Researcher: The target is the exodeoxyribonuclease 7 small subunit: MRAPKSFEDGMARLETILSQMQSEETTLSESVKLYAEAASLMEYCHAALEKASLQMEEIDAARSEKADPEAEE

The starting binder is an antibody Fv: VH: EVQLVQSGAEVKKPGESLKISCKGSGYSFTGGFLGWVRQMPGKGLEWMGMILLVLSETYYSEKFKVQVTISADKSISTAYLQWSSLKASDTAMYYCARILFFWGEIDVYWGQGTLVTVSS VL: DIVMTQTPLSLSVTPGQPASISCRSSQSLVDSRGINELHWYLQKPGQSPQLLIYEASNRASGVPDRFSGSGSGTDFTLKISRVEAEDVGVYYCMQDLELPGTFGQGTKVEIK

A model of the two together, with the target as the first chain:
């Protein structure tokens, strides 16, 4: 099985897992395993957001170096 | 890659305390479970218990729940198995195992084992 | 605790011949999603255990296709289509329907 295609895909999978955890038929042991999988998925989504944020900072930094934003007093 | 390195072999006397360790590398230490398995000389495998790392919640086999304590220190990526008072019957090989649930698959990584010998 | 019973406890097999190991649980291992929480491990001589089959029939990464698992509920089977020298060791079934789980007694597989 492969990683989510996107942050949104990861969030949709998380919602499915949370729904399964809320089922009355789900045992405590099953819920604990589902929670463990959800935790791994949350780490993926968080890392994806951090990667995007770092890329935005690199773009902003590159634009600032090329432009002389303060040429006058 | 994922790697689990256990503390070295121990030779102890009955009544002594012991804490053995399992240090992880090559992955996030907070995901999945870390469990401990006992193998007595010439015998099969027995789950002792495991810790859900993200919540620090422990799940013990009934046989072991008053015999040992399982804990983890996430800041140094290390899990522990601890006895307050060893018995000769605790002589065994102890393995740690990391269990990851990811994308509907199960991945299990094992430490190399720690031999504990308890004798007079 | 769920009791796991393996048969046979020892197998001696001519290289190239098939092997079959049975595992029976004291209660159904089917979870609320319909998944059998039964797994197979191999411990080769002098090594740590390794996962072979998870959820009754799925091969773990890197496991040769000569290994297959089947069964449901309380009765499960591991088959090796053609035993090789590297397959010697002790095979364990393990349930984790109830955490932390329990292993069967093990089946020692040797080459004749």
């Amino acid at each position: 099985m492969r990683a989510p295609k996107s942050f949104e895909d990861g969030m949709a999978r998380l919602e499915t897992i949370l729904s399964q955890m809320q089922s009355e038929e789900t045992t405590l042991s099953e819920s604990v395993k589902l929670y463990a999988e959800a935790a791994s998925l949350m780490e993926y989504c968080h890392a994806a957001l951090e990667k995007a944020s770092l890329q935005m900072e690199e773009i902003d930094a590159a634009r600032s170096e090329k432009a002389d934003p303060e040429a006058e007093e | 890659e994922v790697q689990l390195v256990q503390s070295g072999a121990e030779v102890k006397k009955p009544g002594e305390s012991l804490k053995i360790s399992c240090k992880g590398s090559g992955y996030s230490f907070t995901g999945g479970f870390l469990g401990w398995v006992r193998q007595m000389p010439g015998k099969g495998l027995e789950w002792m218990g495991m810790i859900l790392l993200v919540l620090s919640e422990t799940y013990y086999s009934e046989k072991f729940k008053v015999q040992v304590t399982i804990s983890a220190d996430k800041s140094i990526s290390t899990a522990y198995l601890q006895w307050s008072s060893l018995k000769a019957s605790d002589t065994a090989m102890y393995y740690c195992a990391r269990i990851l649930f990811f994308w509907g698959e199960i991945d299990v990584y094992w430490g190399q084992g720690t031999l504990v010998t308890v004798s007079s | 605790d769920i009791v796991m019973t393996q048969t046979p406890l020892s197998l001696s097999v001519t290289p190239g011949q098939p092997a079959s190991i049975s595992c029976r649980s004291s209660q159904s291992l089917v979870d609320s999603r319909g998944i059998n929480e039964l797994h197979w491990y191999l411990q080769k001589p002098g090594q740590s255990p390794q996962l072979l089959i998870y959820e009754a029939s799925n091969r773990a990464s890197g496991v040769p296709d000569r290994f297959s698992g089947s069964g449901s509920g309380t009765d499960f089977t591991l088959k090796i289509s053609r035993v090789e020298a590297e397959d010697v060791g002790v095979y364990y079934c393990m349930q984790d329907l109830e955490l932390p789980g329990t292993f069967g007694q093990g089946t020692k597989v040797e080459i004749k």

How does it sit on the target?

Modeller: The structures and binding effects here are all computed, not measured, and numbering runs sequentially along each chain. The heavy loops cover a helical stretch from target V32 to E43, with CDR-H3 also reaching the target's N-terminus. The light chain lies against target S29 and E30, while light E37 and D96 form salt bridges with target K33.

Researcher: What does heavy F101Y do? That CDR-H3 phenylalanine rests against target K33 and E37.

Modeller: The mutant is predicted to bind better and becomes the running best. Tyrosine keeps both contacts, while heavy F102 gains target L41 and heavy W103 trades target R2 for D9. The hydroxyl may suit these charged surroundings, or the loop may settle differently.

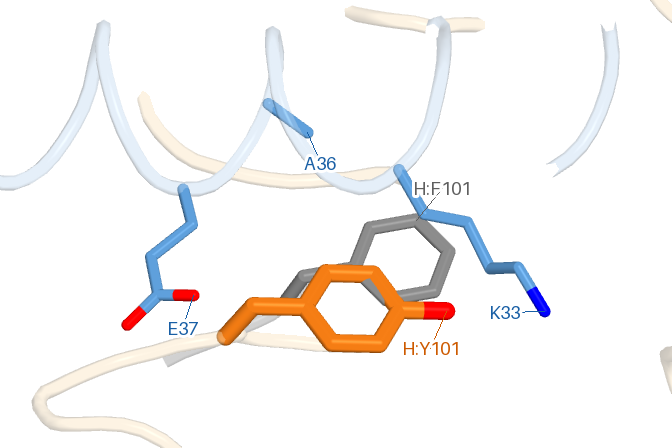
Heavy F101Y beside target K33, A36 and E37, with the old side chain gray, the new one orange and target residues blue. The close-ups each come from a single predicted structure, whose polar contacts are dashed; only those that persist from model to model count as bonds in the text.

Researcher: And heavy L55V/F102N? L55 in CDR-H2 touches target Y35, and F102 in CDR-H3 touches target S40 and L41.

Modeller: It is predicted to bind worse, so we keep neither. No reliable pose emerges. Both substitutions remove hydrophobic surface, a plausible cause, but their effects cannot be separated.

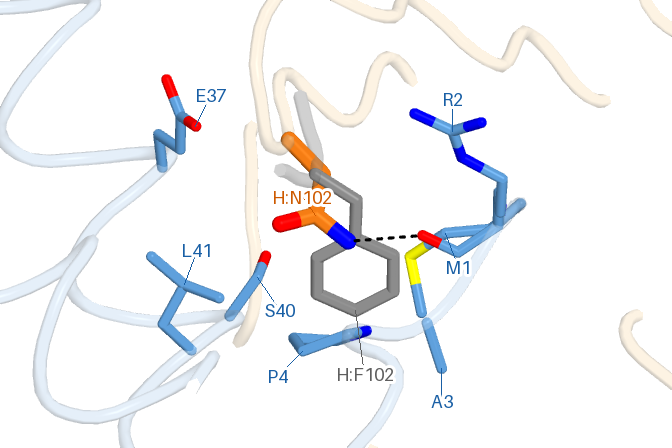
Heavy F102N with target E37, S40, L41 and the target's N-terminal residues.

Researcher: Light L97 in CDR-L3 only grazes target S29. What about light L97N?

Modeller: Predicted binding is worse, and leucine stays. The complex is too uncertain to read contacts from, and the faint original contact doesn't explain the loss.

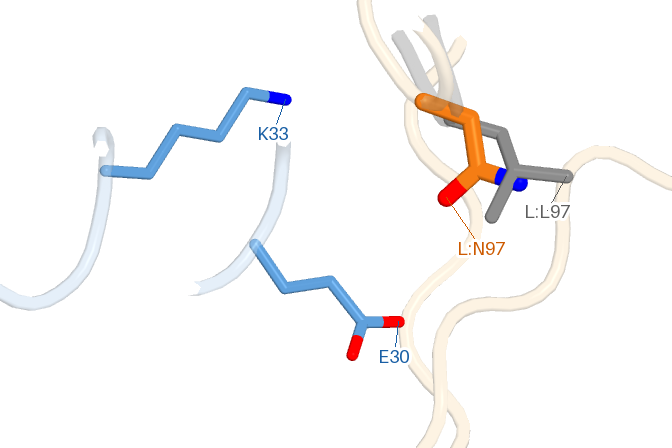
Light L97N near target E30 and K33.

Researcher: Heavy G104 in CDR-H3 hydrogen-bonds to target E37 through its backbone. How does G104R fare?

Modeller: It is predicted to bind worse than the running best. Arginine hardly meets target E37, the hydrogen bond goes, and heavy F102 and W103 both lose target L41. A large side chain probably displaces this part of the loop.

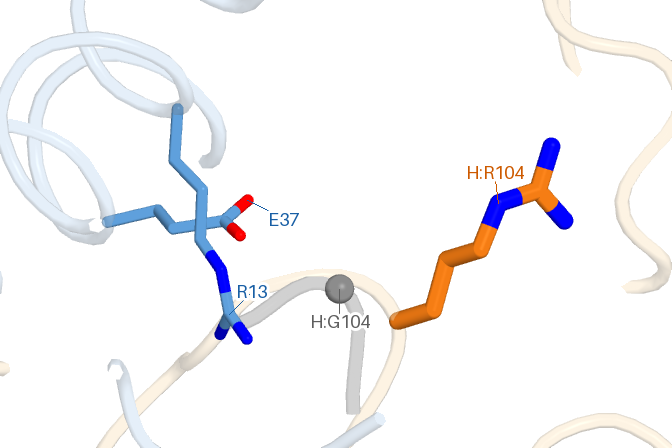
Heavy G104R with target R13 and E37.

Researcher: What about heavy S28H/light L97Q? The CDR-H1 serine hydrogen-bonds to target E43, and the leucine brushes target S29.

Modeller: The pair is predicted to bind worse and is dropped. Histidine scarcely reaches target E43, although the backbones of heavy T30 and G31 now bond to it. Glutamine bonds to target E30. Meanwhile, heavy W103 and G104 lose their backbone bonds to target E37, which may outweigh those gains. Neither substitution can be blamed alone.

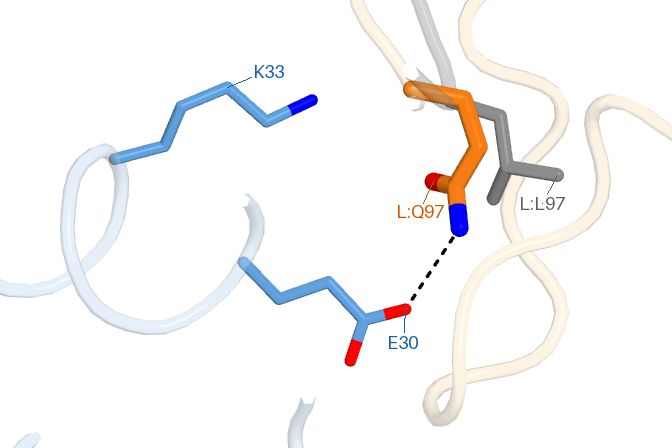
Light L97Q beside target E30 and K33.

Researcher: Heavy W103 in CDR-H3 lies against target K5, D9, G10, L41 and Y44, with a backbone bond to target E37. What happens with W103G?

Modeller: The prediction is for worse binding, so tryptophan remains. Glycine keeps the backbone bond but gives up all that packing, and heavy S28 loses its bond to target E43. This patch seems to need a side chain to cover it.

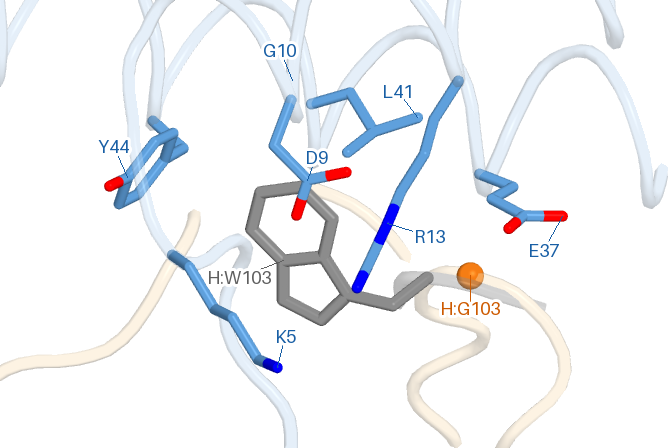
Heavy W103G among target K5, D9, G10, E37, L41 and Y44.

Researcher: How about light L97T, at the leucine that skims target S29?

Modeller: This mutant is predicted to bind worse. Threonine and light D96 gain backbone bonds to target S29, but light L99 loses target V32 and K33. Every polar replacement at light 97 appears in a poorer mutant, so leucine may help shape the loop for its neighbours.

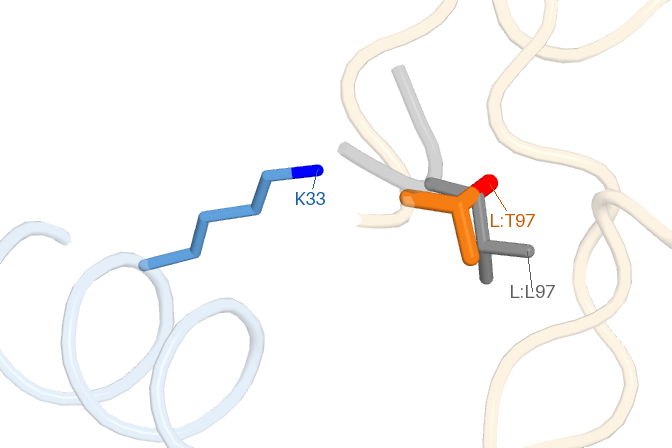
Light L97T with target K33.

Researcher: Heavy F33 in CDR-H1 contacts target V32, K33 and A36. What does F33Y give?

Modeller: Worse predicted binding, with no dependable pose, so the running best stands. My inference is that a hydroxyl is hard to accommodate against the nonpolar target V32 and A36.

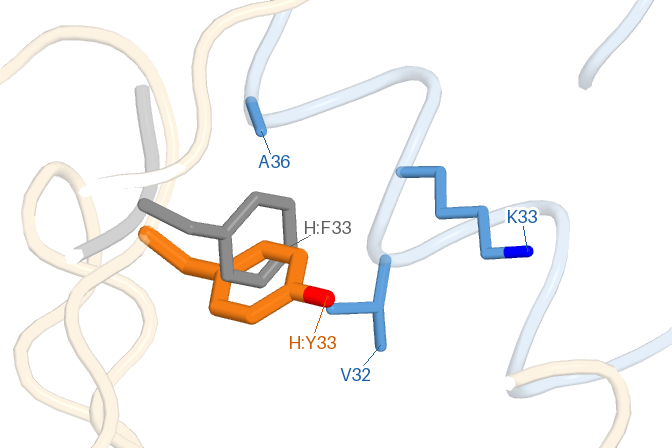
Heavy F33Y beside target V32, K33 and A36.

Researcher: Consider heavy W103L/light R33F. The tryptophan covers the patch around target D9 and L41, and the CDR-L1 arginine touches target Q20.

Modeller: Together they are predicted to bind better, and both carry forward. Leucine contacts target D9, R13 and L41 and keeps the backbone bond to target E37. Phenylalanine spreads across target Q20, T26, E30 and L34, while light S32 gains a bond to the backbone of target E25. The broader light-chain packing may help, but neither substitution is tested alone.

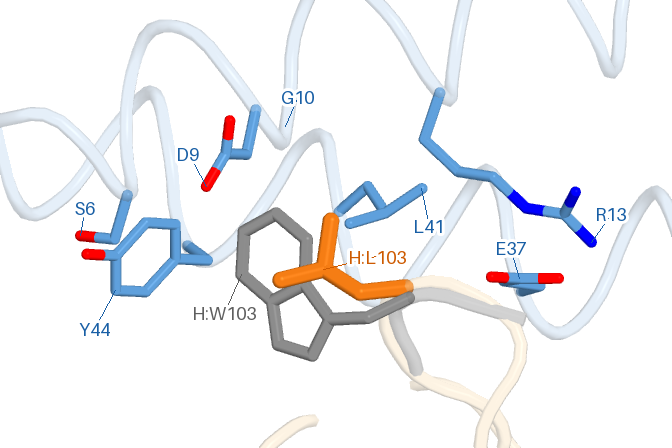
Heavy W103L among target D9, R13, E37, L41 and Y44.

Researcher: And heavy T30S/light E37Y? The CDR-H1 threonine hydrogen-bonds to target E43, and the CDR-L1 glutamate forms a salt bridge with target K33.

Modeller: That mutant is predicted to bind far worse and is set aside. Serine keeps the bond to target E43. Tyrosine touches target E30 and K33 and bonds to E30, but the salt bridge is gone, and light S32 and F33 lose their respective contacts with target E25 and T26. Losing a charge partner for the lysine is the likeliest cause, though the pairing leaves that unproven.

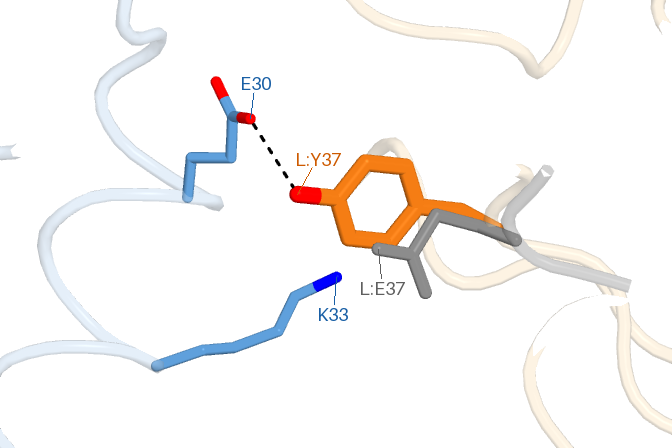
Light E37Y with target E30 and K33.

Researcher: Heavy G31 in CDR-H1 makes only glancing contact with target S40 and E43. What comes of G31L?

Modeller: It is predicted to bind better, giving a new running best. Leucine settles against target A39, S40 and E43, probably filling space that glycine leaves empty. Heavy Y101 gains a backbone bond to target S40, and heavy F102 and L103 reach target K5, although heavy V54 loses target A39.

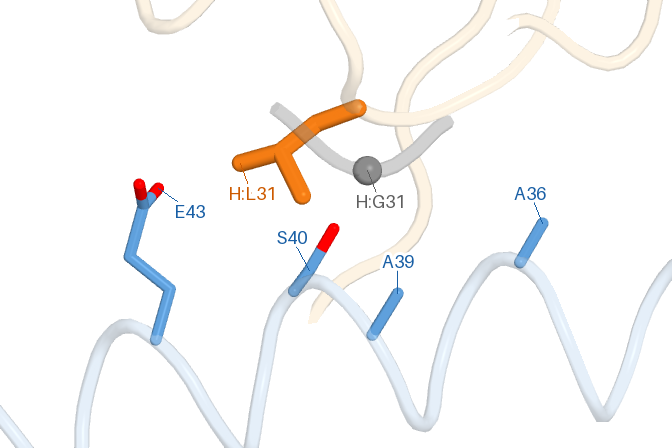
Heavy G31L beside target A36, A39, S40 and E43.

Researcher: What about heavy S28T/F33L? The serine bonds to target E43, and the phenylalanine now rests on target V32 and K33.

Modeller: Predicted binding is better, so both join the running best. Threonine keeps the bond to target E43 and adds packing there. Leucine touches only target V32, which heavy L52 now also reaches, while heavy Y101 loses its bond to target S40. The extra methyl, the smaller hydrophobe or both may improve the fit.

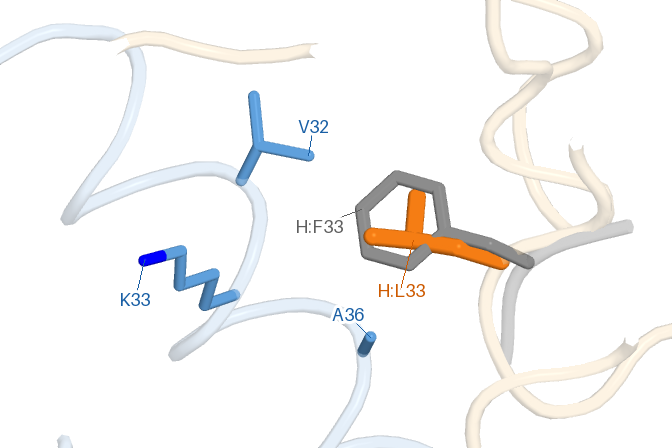
Heavy F33L with target V32, K33 and A36.

Researcher: Heavy V54 in CDR-H2 leans on target Y35. Does V54L change anything?

Modeller: It is predicted to bind about the same, so valine stays. Leucine meets the same tyrosine, and its extra carbon apparently adds little. Heavy E105 and D107 lose contact with target R2 at no evident net cost.

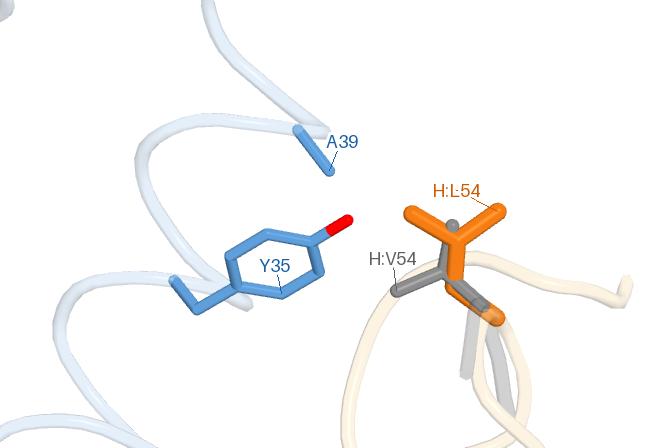
Heavy V54L near target Y35 and A39.

Researcher: Heavy L103 touches target K5, D9, R13 and L41, and its backbone bonds to target E37. How does L103D do?

Modeller: With aspartate, the design is predicted to bind worse, and we keep leucine. The backbone bond survives, but the packing goes, as do the contacts of heavy E105 and D107 with target R2. The new carboxylate sits near target D9, so repulsion probably compounds the loss of cover seen with glycine.

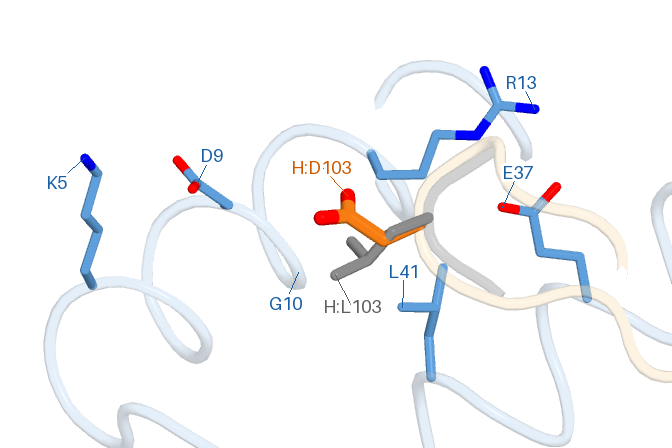
Heavy L103D among target K5, D9, R13, E37 and L41.

Researcher: And heavy Y101W, where tyrosine lies along target K33, A36 and E37?

Modeller: It is predicted to bind worse, so tyrosine remains. Tryptophan touches the same residues, while heavy D107 loses its salt bridge with target R2. Heavy V54L loses that bridge too without harm, so the contacts don't settle the cause. The larger ring may simply fit less well.

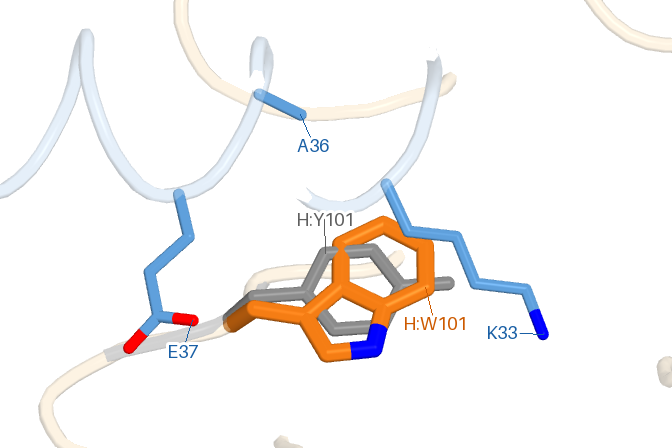
Heavy Y101W beside target K33, A36 and E37.

Researcher: Light D96 in CDR-L3 holds target K33 through a salt bridge, a backbone bond and packing. What about D96E?

Modeller: Predicted binding is essentially unchanged, and aspartate stays. Glutamate makes the same interactions, suggesting that either length can present the charge.

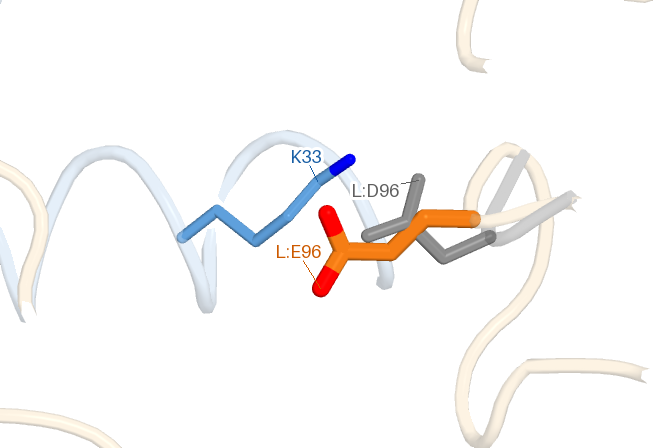
Light D96E with target K33.

Researcher: Which design is best overall?

Modeller: The one with heavy S28T/G31L/F33L/F101Y/W103L and light R33F. It is predicted to bind far better than the start, with a confidently modelled interface. Its sequence is: VH: EVQLVQSGAEVKKPGESLKISCKGSGYTFTLGLLGWVRQMPGKGLEWMGMILLVLSETYYSEKFKVQVTISADKSISTAYLQWSSLKASDTAMYYCARILYFLGEIDVYWGQGTLVTVSS VL: DIVMTQTPLSLSVTPGQPASISCRSSQSLVDSFGINELHWYLQKPGQSPQLLIYEASNRASGVPDRFSGSGSGTDFTLKISRVEAEDVGVYYCMQDLELPGTFGQGTKVEIK

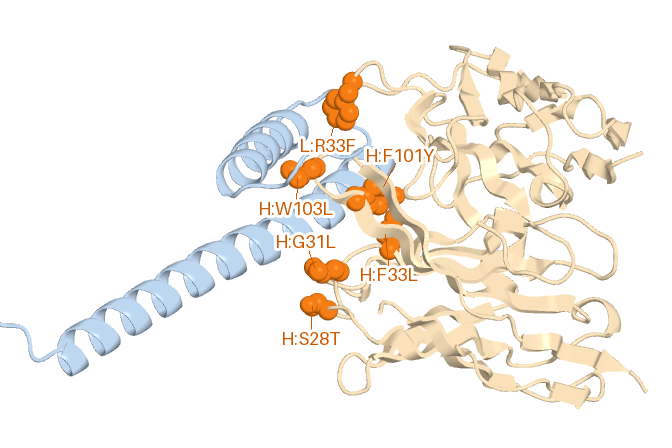
The whole final complex, with the target pale blue, the binder pale orange and side chains that differ from the start as orange spheres.

Researcher: So what does this target want from a binder?

Modeller: The predictions favor nonpolar cover along its helix: leucines at heavy 31 and 33, aliphatic side chains at heavy 54 and 55 against target Y35, and heavy F102 and L103 around target L41. Heavy 101 does best with tyrosine, and glycine at heavy 104 preserves a backbone bond to target E37. Target K33 appears to want acidic partners at light 37 and 96. The best design also has threonine at heavy 28 for target E43 and phenylalanine at light 33 near target L34, though these, like the leucines at heavy 33 and 103, arrive only in paired substitutions.

The predictions disfavor glycine or aspartate at heavy 103, arginine at heavy 104, tyrosine at heavy 33, tryptophan at heavy 101 and polar replacements for light L97. A new hydrogen bond is not expected to improve binding if neighbouring residues give up their own contacts in exchange.